# Editing a minibinder against a TusA family sulfurtransferase

The target was a sulfurtransferase TusA family protein from Caulobacteraceae.

Target sequence: MPENDTTIDARGHRCPVPTLKLRRALETHARVTLMADDPMAQIDVPHFCTQNGLVMDAQENHDSHWVFRVRRAVAHRN

Starting binder sequence: SIEEIMKRLIKIHPKAKKALYYFLSTYEELKKMSKKEKIELIEDFKDYMYDEMKNELLPDFSDKEIKEILNLMLIELYKIVNQ

Structure prediction before any mutation:
């Protein structure tokens, strides 16, 4: 299993729990796929990404849930 | 107490409704978790909520007030860990 990638299934949980799980996973993984079915995640996850300088590569609408693909930004030698 | 948290947040400002919602939702979610999961989530909640409350409630709430409210929230969440 690549140490840079993980998938978090947060379906059945209400916000902010999906976002808290995403935050924790990003401590040890560069890319996280998050599944959530609380409609509030459509607001909370993009907001969290913006506040923390994270890149949201995708927000996918499935019939019963959403999938968010989030990664840490590539470090620059600034 | 939960009642004290609600009174302090609702009385002062409409912007505090999001913080109250996150606290109440987390409170209910913890009931469904193992002891280890509860502890981890409360630690994540602490850092996340402090940042959220600062971003949303300053300067209407002071940093001291934000910390006090957060401490009340943590006390209530940790009560669930030992049940």
């Amino acid at each position: 299993m690549p140490e840079n990638d993980t998938t978090i299934d947060a379906r059945g949980h209400r916000c902010p729990v999906p976002t808290l799980k995403l935050r924790r996973a990003l401590e040890t993984h560069a890319r996280v796929t998050l599944m959530a079915d609380d409609p509030m995640a459509q607001i909370d996850v993009p907001h969290f990404c913006t506040q923390n300088g994270l890149v949201m590569d995708a927000q996918e609408n499935h019939d019963s849930h959403w999938v968010f693909r989030v990664r840490r930004a590539v470090a620059h030698r600034n | 107490s939960i009642e004290e948290i609600m009174k302090r947040l609702i009385k002062i400002h409409p912007k505090a409704k999001k913080a109250l919602y996150y606290f109440l939702s987390t409170y209910e979610e913890l009931k469904k978790m193992s002891k280890k999961e509860k502890i981890e989530l409360i630690e994540d909640f602490k850092d996340y909520m402090y940042d959220e409350m600062k971003n949303e409630l300053l300067p209407d709430f002071s940093d001291k007030e934000i910390k006090e409210i957060l401490n009340l929230m943590l006390i209530e969440l940790y009560k669930i860990v030992n049940q």

All structures and binding effects here are computational predictions, and none was measured in an experiment.

## Y21L/Y22M/T26I/E29L

Y21L/Y22M/T26I/E29L scored far below the starting design and could not be placed reliably on the target. In the binder's second helix, Tyr22 had hydrogen-bonded to target Asp44, and Glu29 to target His13 and the Arg14 backbone. Methionine and leucine are poor substitutes for such polar groups, which may explain the drop. Binder Tyr21 and Thr26 had only grazed the target.

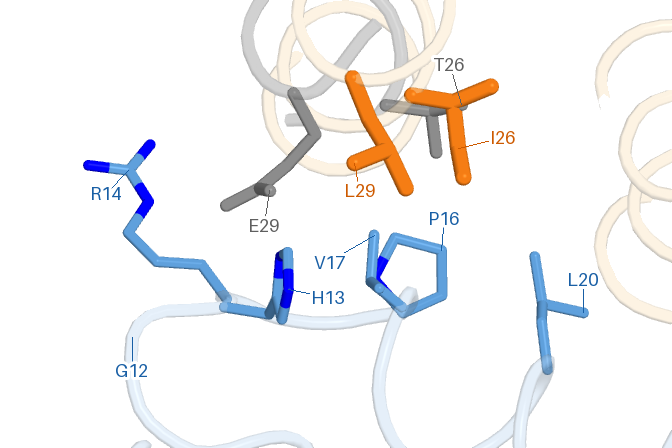
E29L and T26I near target His13, Arg14, Pro16 and Val17, with old side chains gray, new ones orange and target residues blue. Here and below, any dashes link polar atoms that lie close in one sampled model; the text follows the consensus of the predictions, so the two can differ.

## D44E/Y48E

D44E/Y48E also scored far below the start, with no dependable binding mode. In the binder's third helix, Asp44 had formed a salt bridge with target Arg24, while Tyr48 lay against target Thr19, Leu20 and Phe48. Glu44 kept the charge, but Glu48 offered a carboxylate to a largely nonpolar patch, where shedding water would probably be costly.

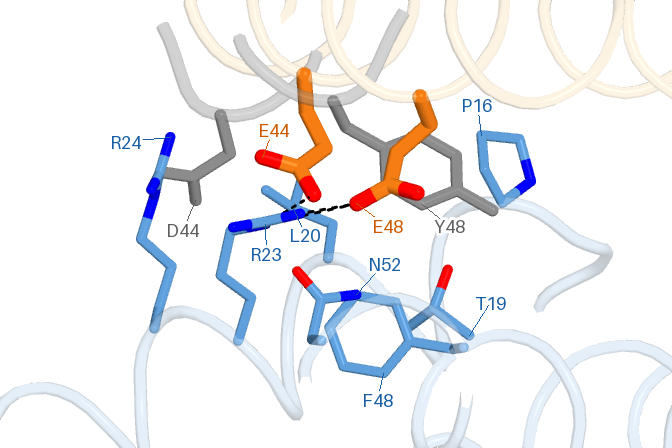
D44E and Y48E beside target Thr19, Leu20, Arg24 and Phe48.

## E29H/L41E

The score for E29H/L41E fell far below the start, and its placement was uncertain. Binder Leu41 had covered target Val17 and Leu20, greasy partners ill suited to glutamate. Histidine at binder position 29 also removed the carboxylate that had bonded to the target's His13 loop.

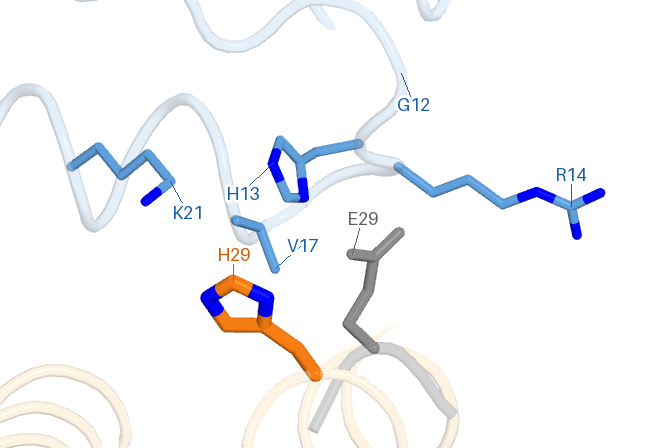
E29H near target His13, Arg14 and Val17.

## Y21F/F45K/E52I/N55R

Y21F/F45K/E52I/N55R scored far below the start, leaving no trustworthy complex. Isoleucine could not reproduce the hydrogen bond from binder Glu52 to target His47. The other three positions had made only glancing contacts, though replacing binder Phe45 with lysine may have put a charge near target Leu20.

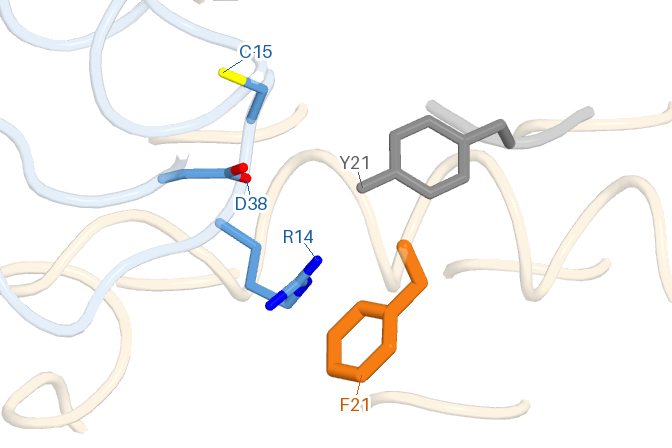
Y21F, overlaid on the earlier design's pose, near target Arg14, Cys15 and Asp38.

## Y22L/E29V

With Y22L/E29V, the binder scored far below the start and had no convincing position on the target. Tyr22 had rested on target Pro16 and bonded to target Asp44, while binder Glu29 engaged the His13 loop. Both replacements were purely hydrocarbon, so lost hydrogen bonds were again a plausible cause.

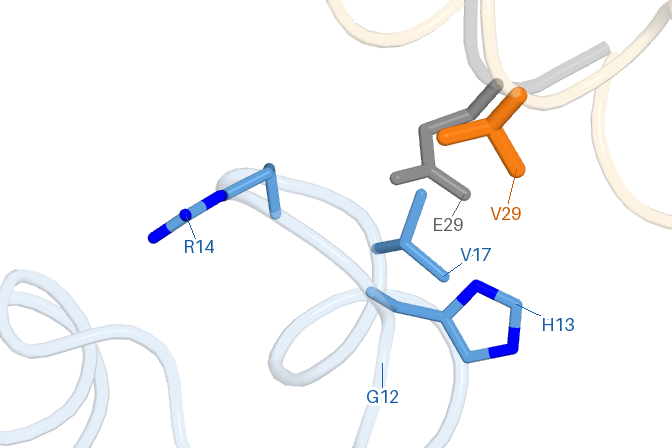
E29V beside target His13, Arg14 and Val17.

## L41R/D44G/D47G/E52K

L41R/D44G/D47G/E52K landed far below the start, without a reliable pose. The glycines removed the salt bridges from binder Asp44 and Asp47 to target Arg24 and Arg23, and may have loosened the helix. Arg41 and Lys52 added positive charge to a binder helix already facing those arginines, probably compounding the damage.

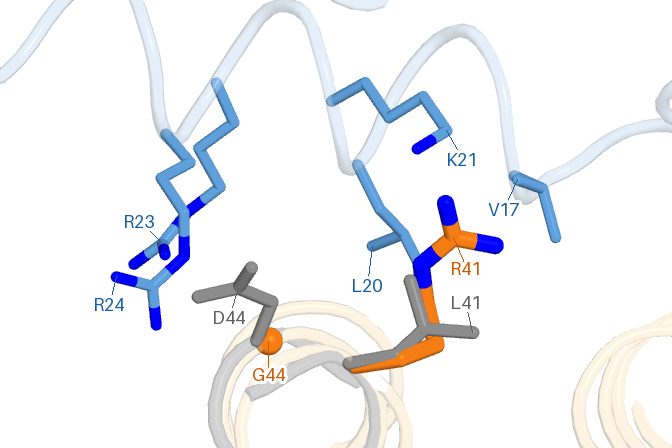
D44G and L41R, overlaid on the earlier design's pose, near target Val17, Leu20, Arg23 and Arg24.

## K18Q/F45H

K18Q/F45H scored far below the start, and the model could not dock it with confidence. Binder Lys18 had only brushed target Asp44 and His47, and binder Phe45 had just reached target Leu20. Such faint contacts did not explain the result.

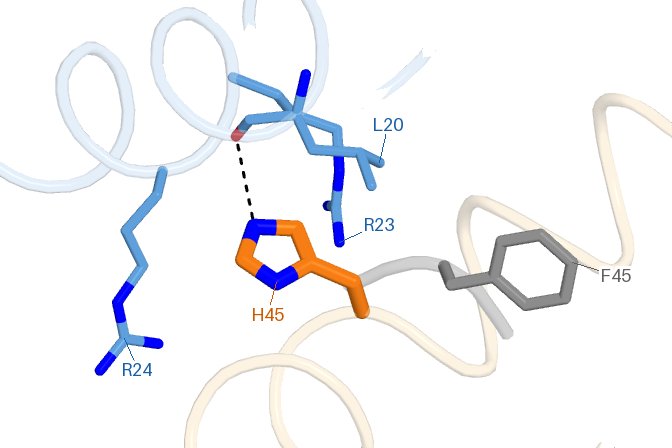
F45H near target Leu20, Arg23 and Arg24.

## L41F/N55E

L41F/N55E scored below the start, though it retained a modelled interface. Binder Phe41 covered target Val17 and Leu20 as leucine had, and binder Glu55 made fuller contact with target Gln51. Binder Tyr48 gained a hydrogen bond to target Asp44, but binder Asp44 stopped packing against target Arg24. The bulkier ring may have nudged the helix, although neither edit was tested alone.

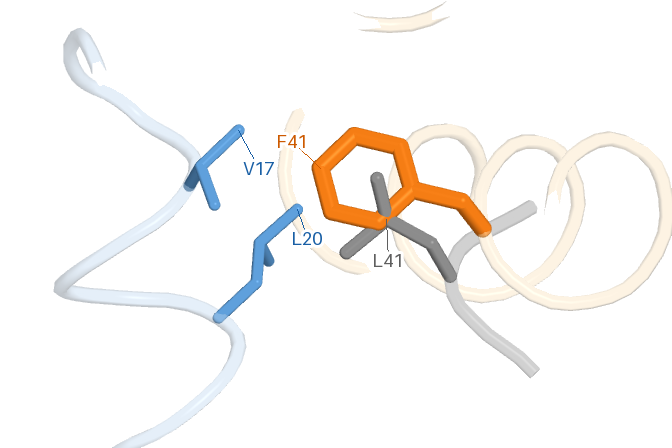
L41F against target Val17 and Leu20.

## D44E/F45V

The D44E/F45V mutant scored far below the start, with its binding mode unresolved. Glutamate's extra carbon may have misaligned the salt bridge that binder Asp44 had made with target Arg24. Alternatively, valine may have filled too little of the space left by binder Phe45, near target Leu20.

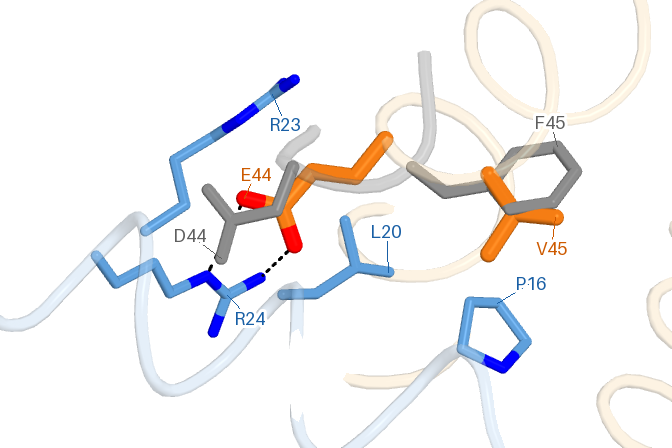
D44E and F45V near target Leu20, Arg23 and Arg24.

## K18R/Y21F/L41Y/E43R

K18R/Y21F/L41Y/E43R came in far below the start and yielded no credible pose. Tyrosine brought bulk and a hydroxyl to where binder Leu41 had met target Val17 and Leu20. Binder Arg43 reversed a charge close to target Arg24, possibly causing repulsion. The other two edits were conservative changes at marginal contacts.

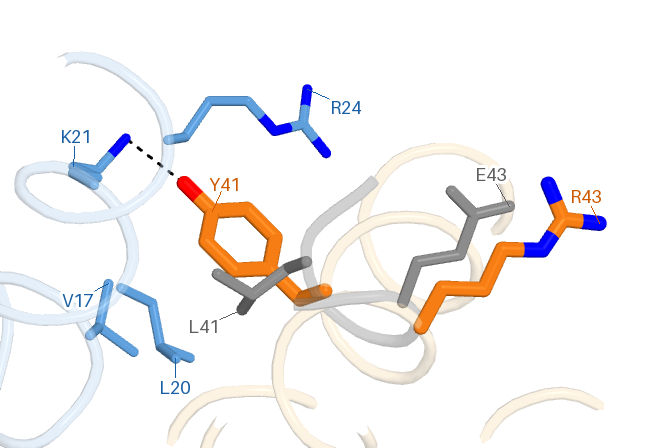
L41Y and E43R beside target Val17, Leu20, Lys21 and Arg24.

## K18E/Y22W/L41Y/E43Q

K18E/Y22W/L41Y/E43Q scored far below the start, again without a secure placement. Binder Glu18 introduced a like charge near target Asp44, and binder Tyr41 may have fitted poorly over Val17 and Leu20. Trp22 enlarged the ring that had faced target Pro16, while Gln43 neutralized a peripheral acid. Their separate effects could not be read.

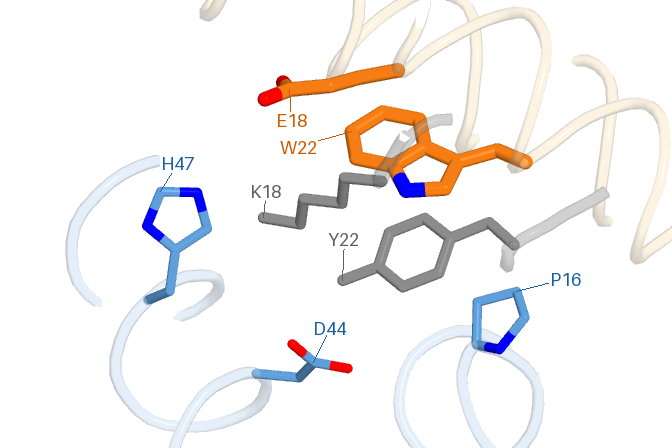
Y22W and K18E near target Pro16, Asp44 and His47.

## T26M/E29I/D47W/Y48H

T26M/E29I/D47W/Y48H scored far below the start, which remained the best design so far, and its pose was unreliable. Binder Ile29 lacked the group that had bonded to target His13, and binder Trp47 could not form a salt bridge with target Arg23. Binder His48 also offered a smaller, more polar ring to target Leu20 and Phe48. Any of these could have contributed.

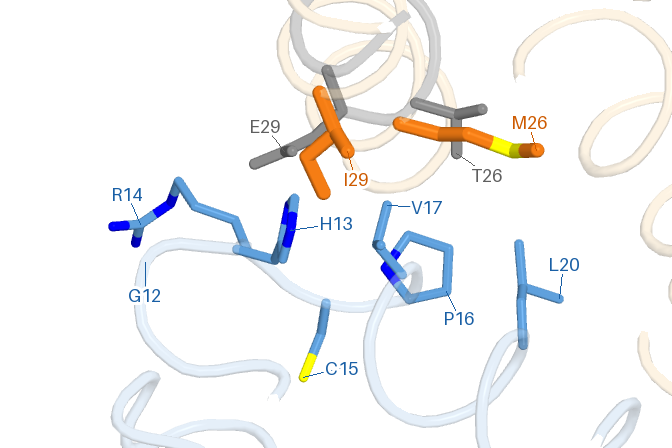
E29I and T26M, overlaid on the earlier design's pose, near target His13, Arg14, Pro16 and Val17.

## Y22W/Y27K/E29D/E40Q

Y22W/Y27K/E29D/E40Q scored above the start and became the best design so far. Binder Asp29 kept glutamate's hydrogen bonds to target His13 and the Arg14 backbone, suggesting that a shorter acid sufficed. Binder Trp22 stayed on target Pro16 but lost contact with target Asp44, which formed a salt bridge with binder Lys18.

Binder Gln40 still lay against target Arg24, without the earlier backbone hydrogen bond, and position 27 had no lasting target contact before or after. Elsewhere, binder Glu56 settled against target His47. The new contacts may have outweighed the lost ones.

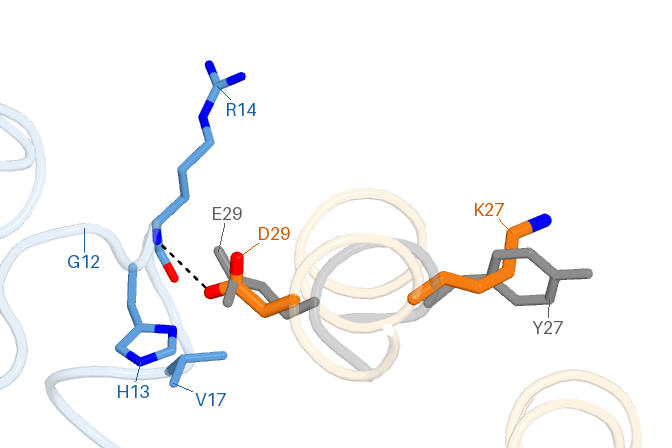
E29D and Y27K, with target His13, Arg14 and Val17.

## W22Y/Q40E

Reversing two of those edits with W22Y/Q40E scored below the best design so far, so Trp22 and Gln40 stayed. Binder Tyr22 regained its hydrogen bond to target Asp44, and binder Glu40 its backbone bond to target Arg24, but binder Glu56 left target His47. Tryptophan, glutamine or both apparently helped, and restoring hydrogen bonds did not guarantee stronger predicted binding.

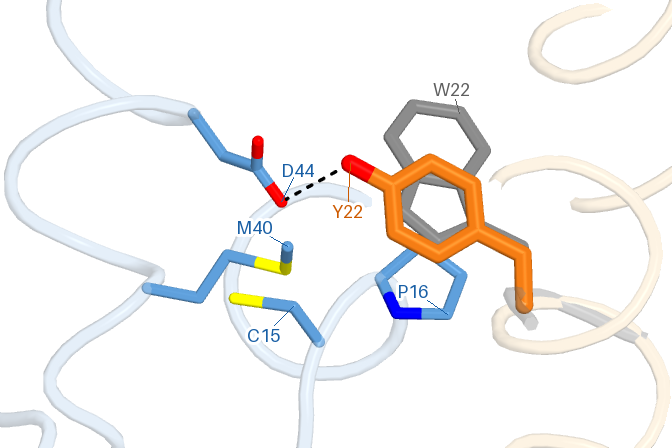
W22Y beside target Cys15, Pro16, Met40 and Asp44.

## D51E/E56N

D51E/E56N scored above the best design so far, and both edits were kept. Binder Asn56 hydrogen-bonded to target His47, where glutamate had merely packed, perhaps because the shorter amide was better placed. Binder Asp51 had skimmed target Arg23, whereas Glu51 made no consistent contact. The new bond was a plausible, unproven source of the gain.

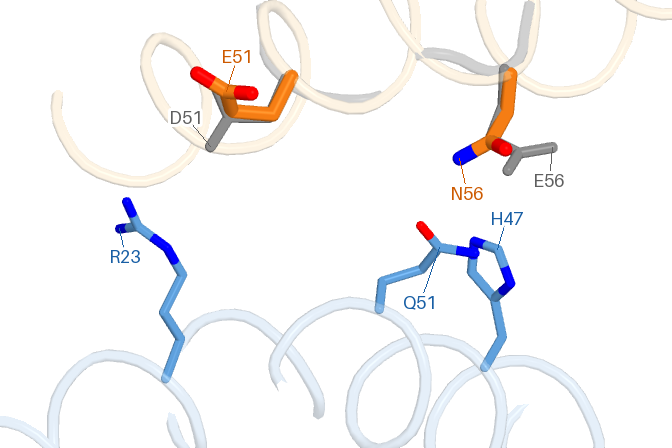
E56N and D51E near target Arg23, His47 and Gln51.

## D29T/L41A/F45Y/N56V

D29T/L41A/F45Y/N56V dropped far below the best design so far, lacked a dependable pose and was discarded. Binder Thr29 removed the acid facing target His13, Ala41 offered little to cover target Val17 and Leu20, and Val56 could not bond to target His47. Weakening three sites together was probably too much, whatever the hydroxyl added by F45Y did.

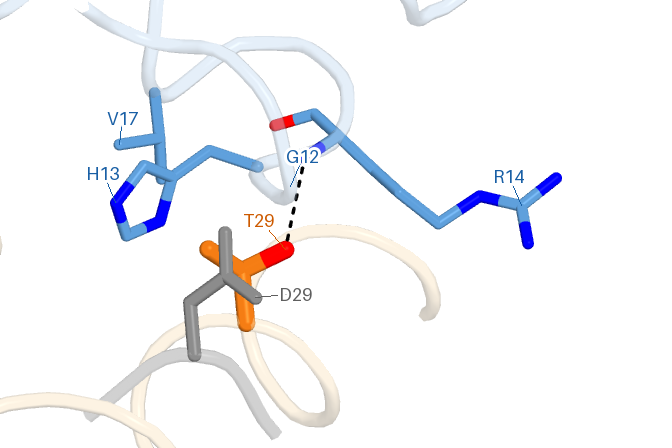
D29T near target His13, Arg14 and Val17.

## D29L/D47S/Y48F/E52K

D29L/D47S/Y48F/E52K was also set aside, scoring far below the best design so far with no clear binding mode. It removed the binder acids that had bonded to target His13 and His47, plus Asp47, by then only faintly touching target Arg23. Those losses seemed likelier causes than removing the hydroxyl from binder Tyr48.

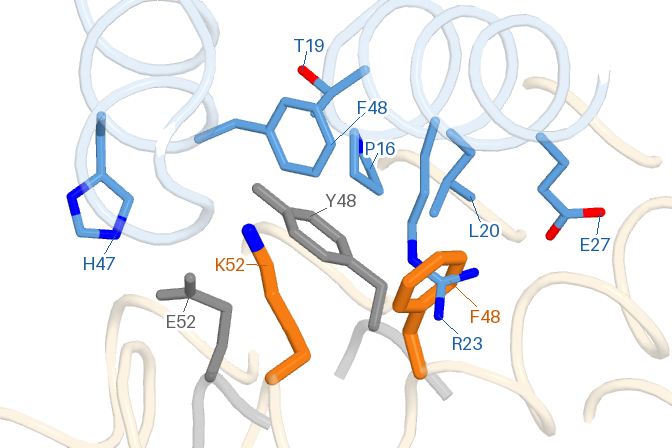
Y48F and E52K, overlaid on the earlier design's pose, near target Pro16, Leu20, His47 and Phe48.

## L41I/Y48F

L41I/Y48F scored above the best design so far, and both edits were retained. Binder Ile41 kept target Val17 but released Leu20. Binder Phe48 stayed against target Pro16, Leu20 and Phe48, giving up tyrosine's contacts with Thr19 and Arg23; a plain ring may have suited this nonpolar patch better.

Binder Trp22 now packed against and hydrogen-bonded to target Asp44, and binder Met33 reached target Val17, while binder Asn56 lost its bond to target His47. The gain may have come from this wider resettling, and neither edit could be credited alone.

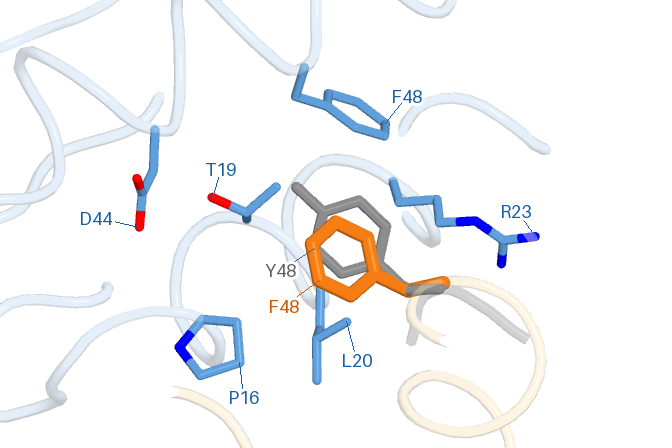
Y48F beside target Pro16, Thr19, Leu20 and Phe48.

## The resulting design

The best design overall carried Y22W/Y27K/E29D/E40Q/L41I/Y48F/D51E/E56N. It scored far above the start, with a confidently predicted interface.

Final binder sequence: SIEEIMKRLIKIHPKAKKALYWFLSTKEDLKKMSKKEKIQIIEDFKDFMYEEMKNNLLPDFSDKEIKEILNLMLIELYKIVNQ

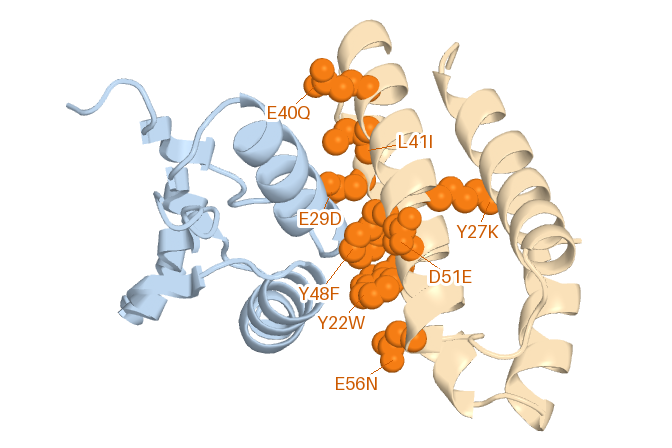
The final complex, with the target pale blue, the binder pale orange and side chains that differ from the start as orange spheres.

## What this target wants from a binder

The predictions favored nonpolar cover for target Pro16, Val17, Leu20 and Phe48. The binder supplied it through aromatic Trp22 and Phe48 and aliphatic Ile41 and Met33.

Around that patch, they favored matched polar partners. Binder Asp29 bonded to target His13, while binder Ser25 and Lys32 bonded to the backbones of target Cys15 and Gly12. Binder Asp44 paired with target Arg24, against which binder Gln40 also packed. Binder Glu52 bonded to target His47, and binder Lys18 and Trp22 both engaged target Asp44.

The predictions disfavored mutants that lost the acid at binder position 29 or 52, replaced binder Asp44 or Phe45, or put a charge at binder position 41 or 48. Alanine or an aromatic ring at 41 also appeared only in lower-scoring mutants. Because every mutant combined edits, these were patterns rather than isolated effects, but they favored keeping the polar anchors while refining the nonpolar fit.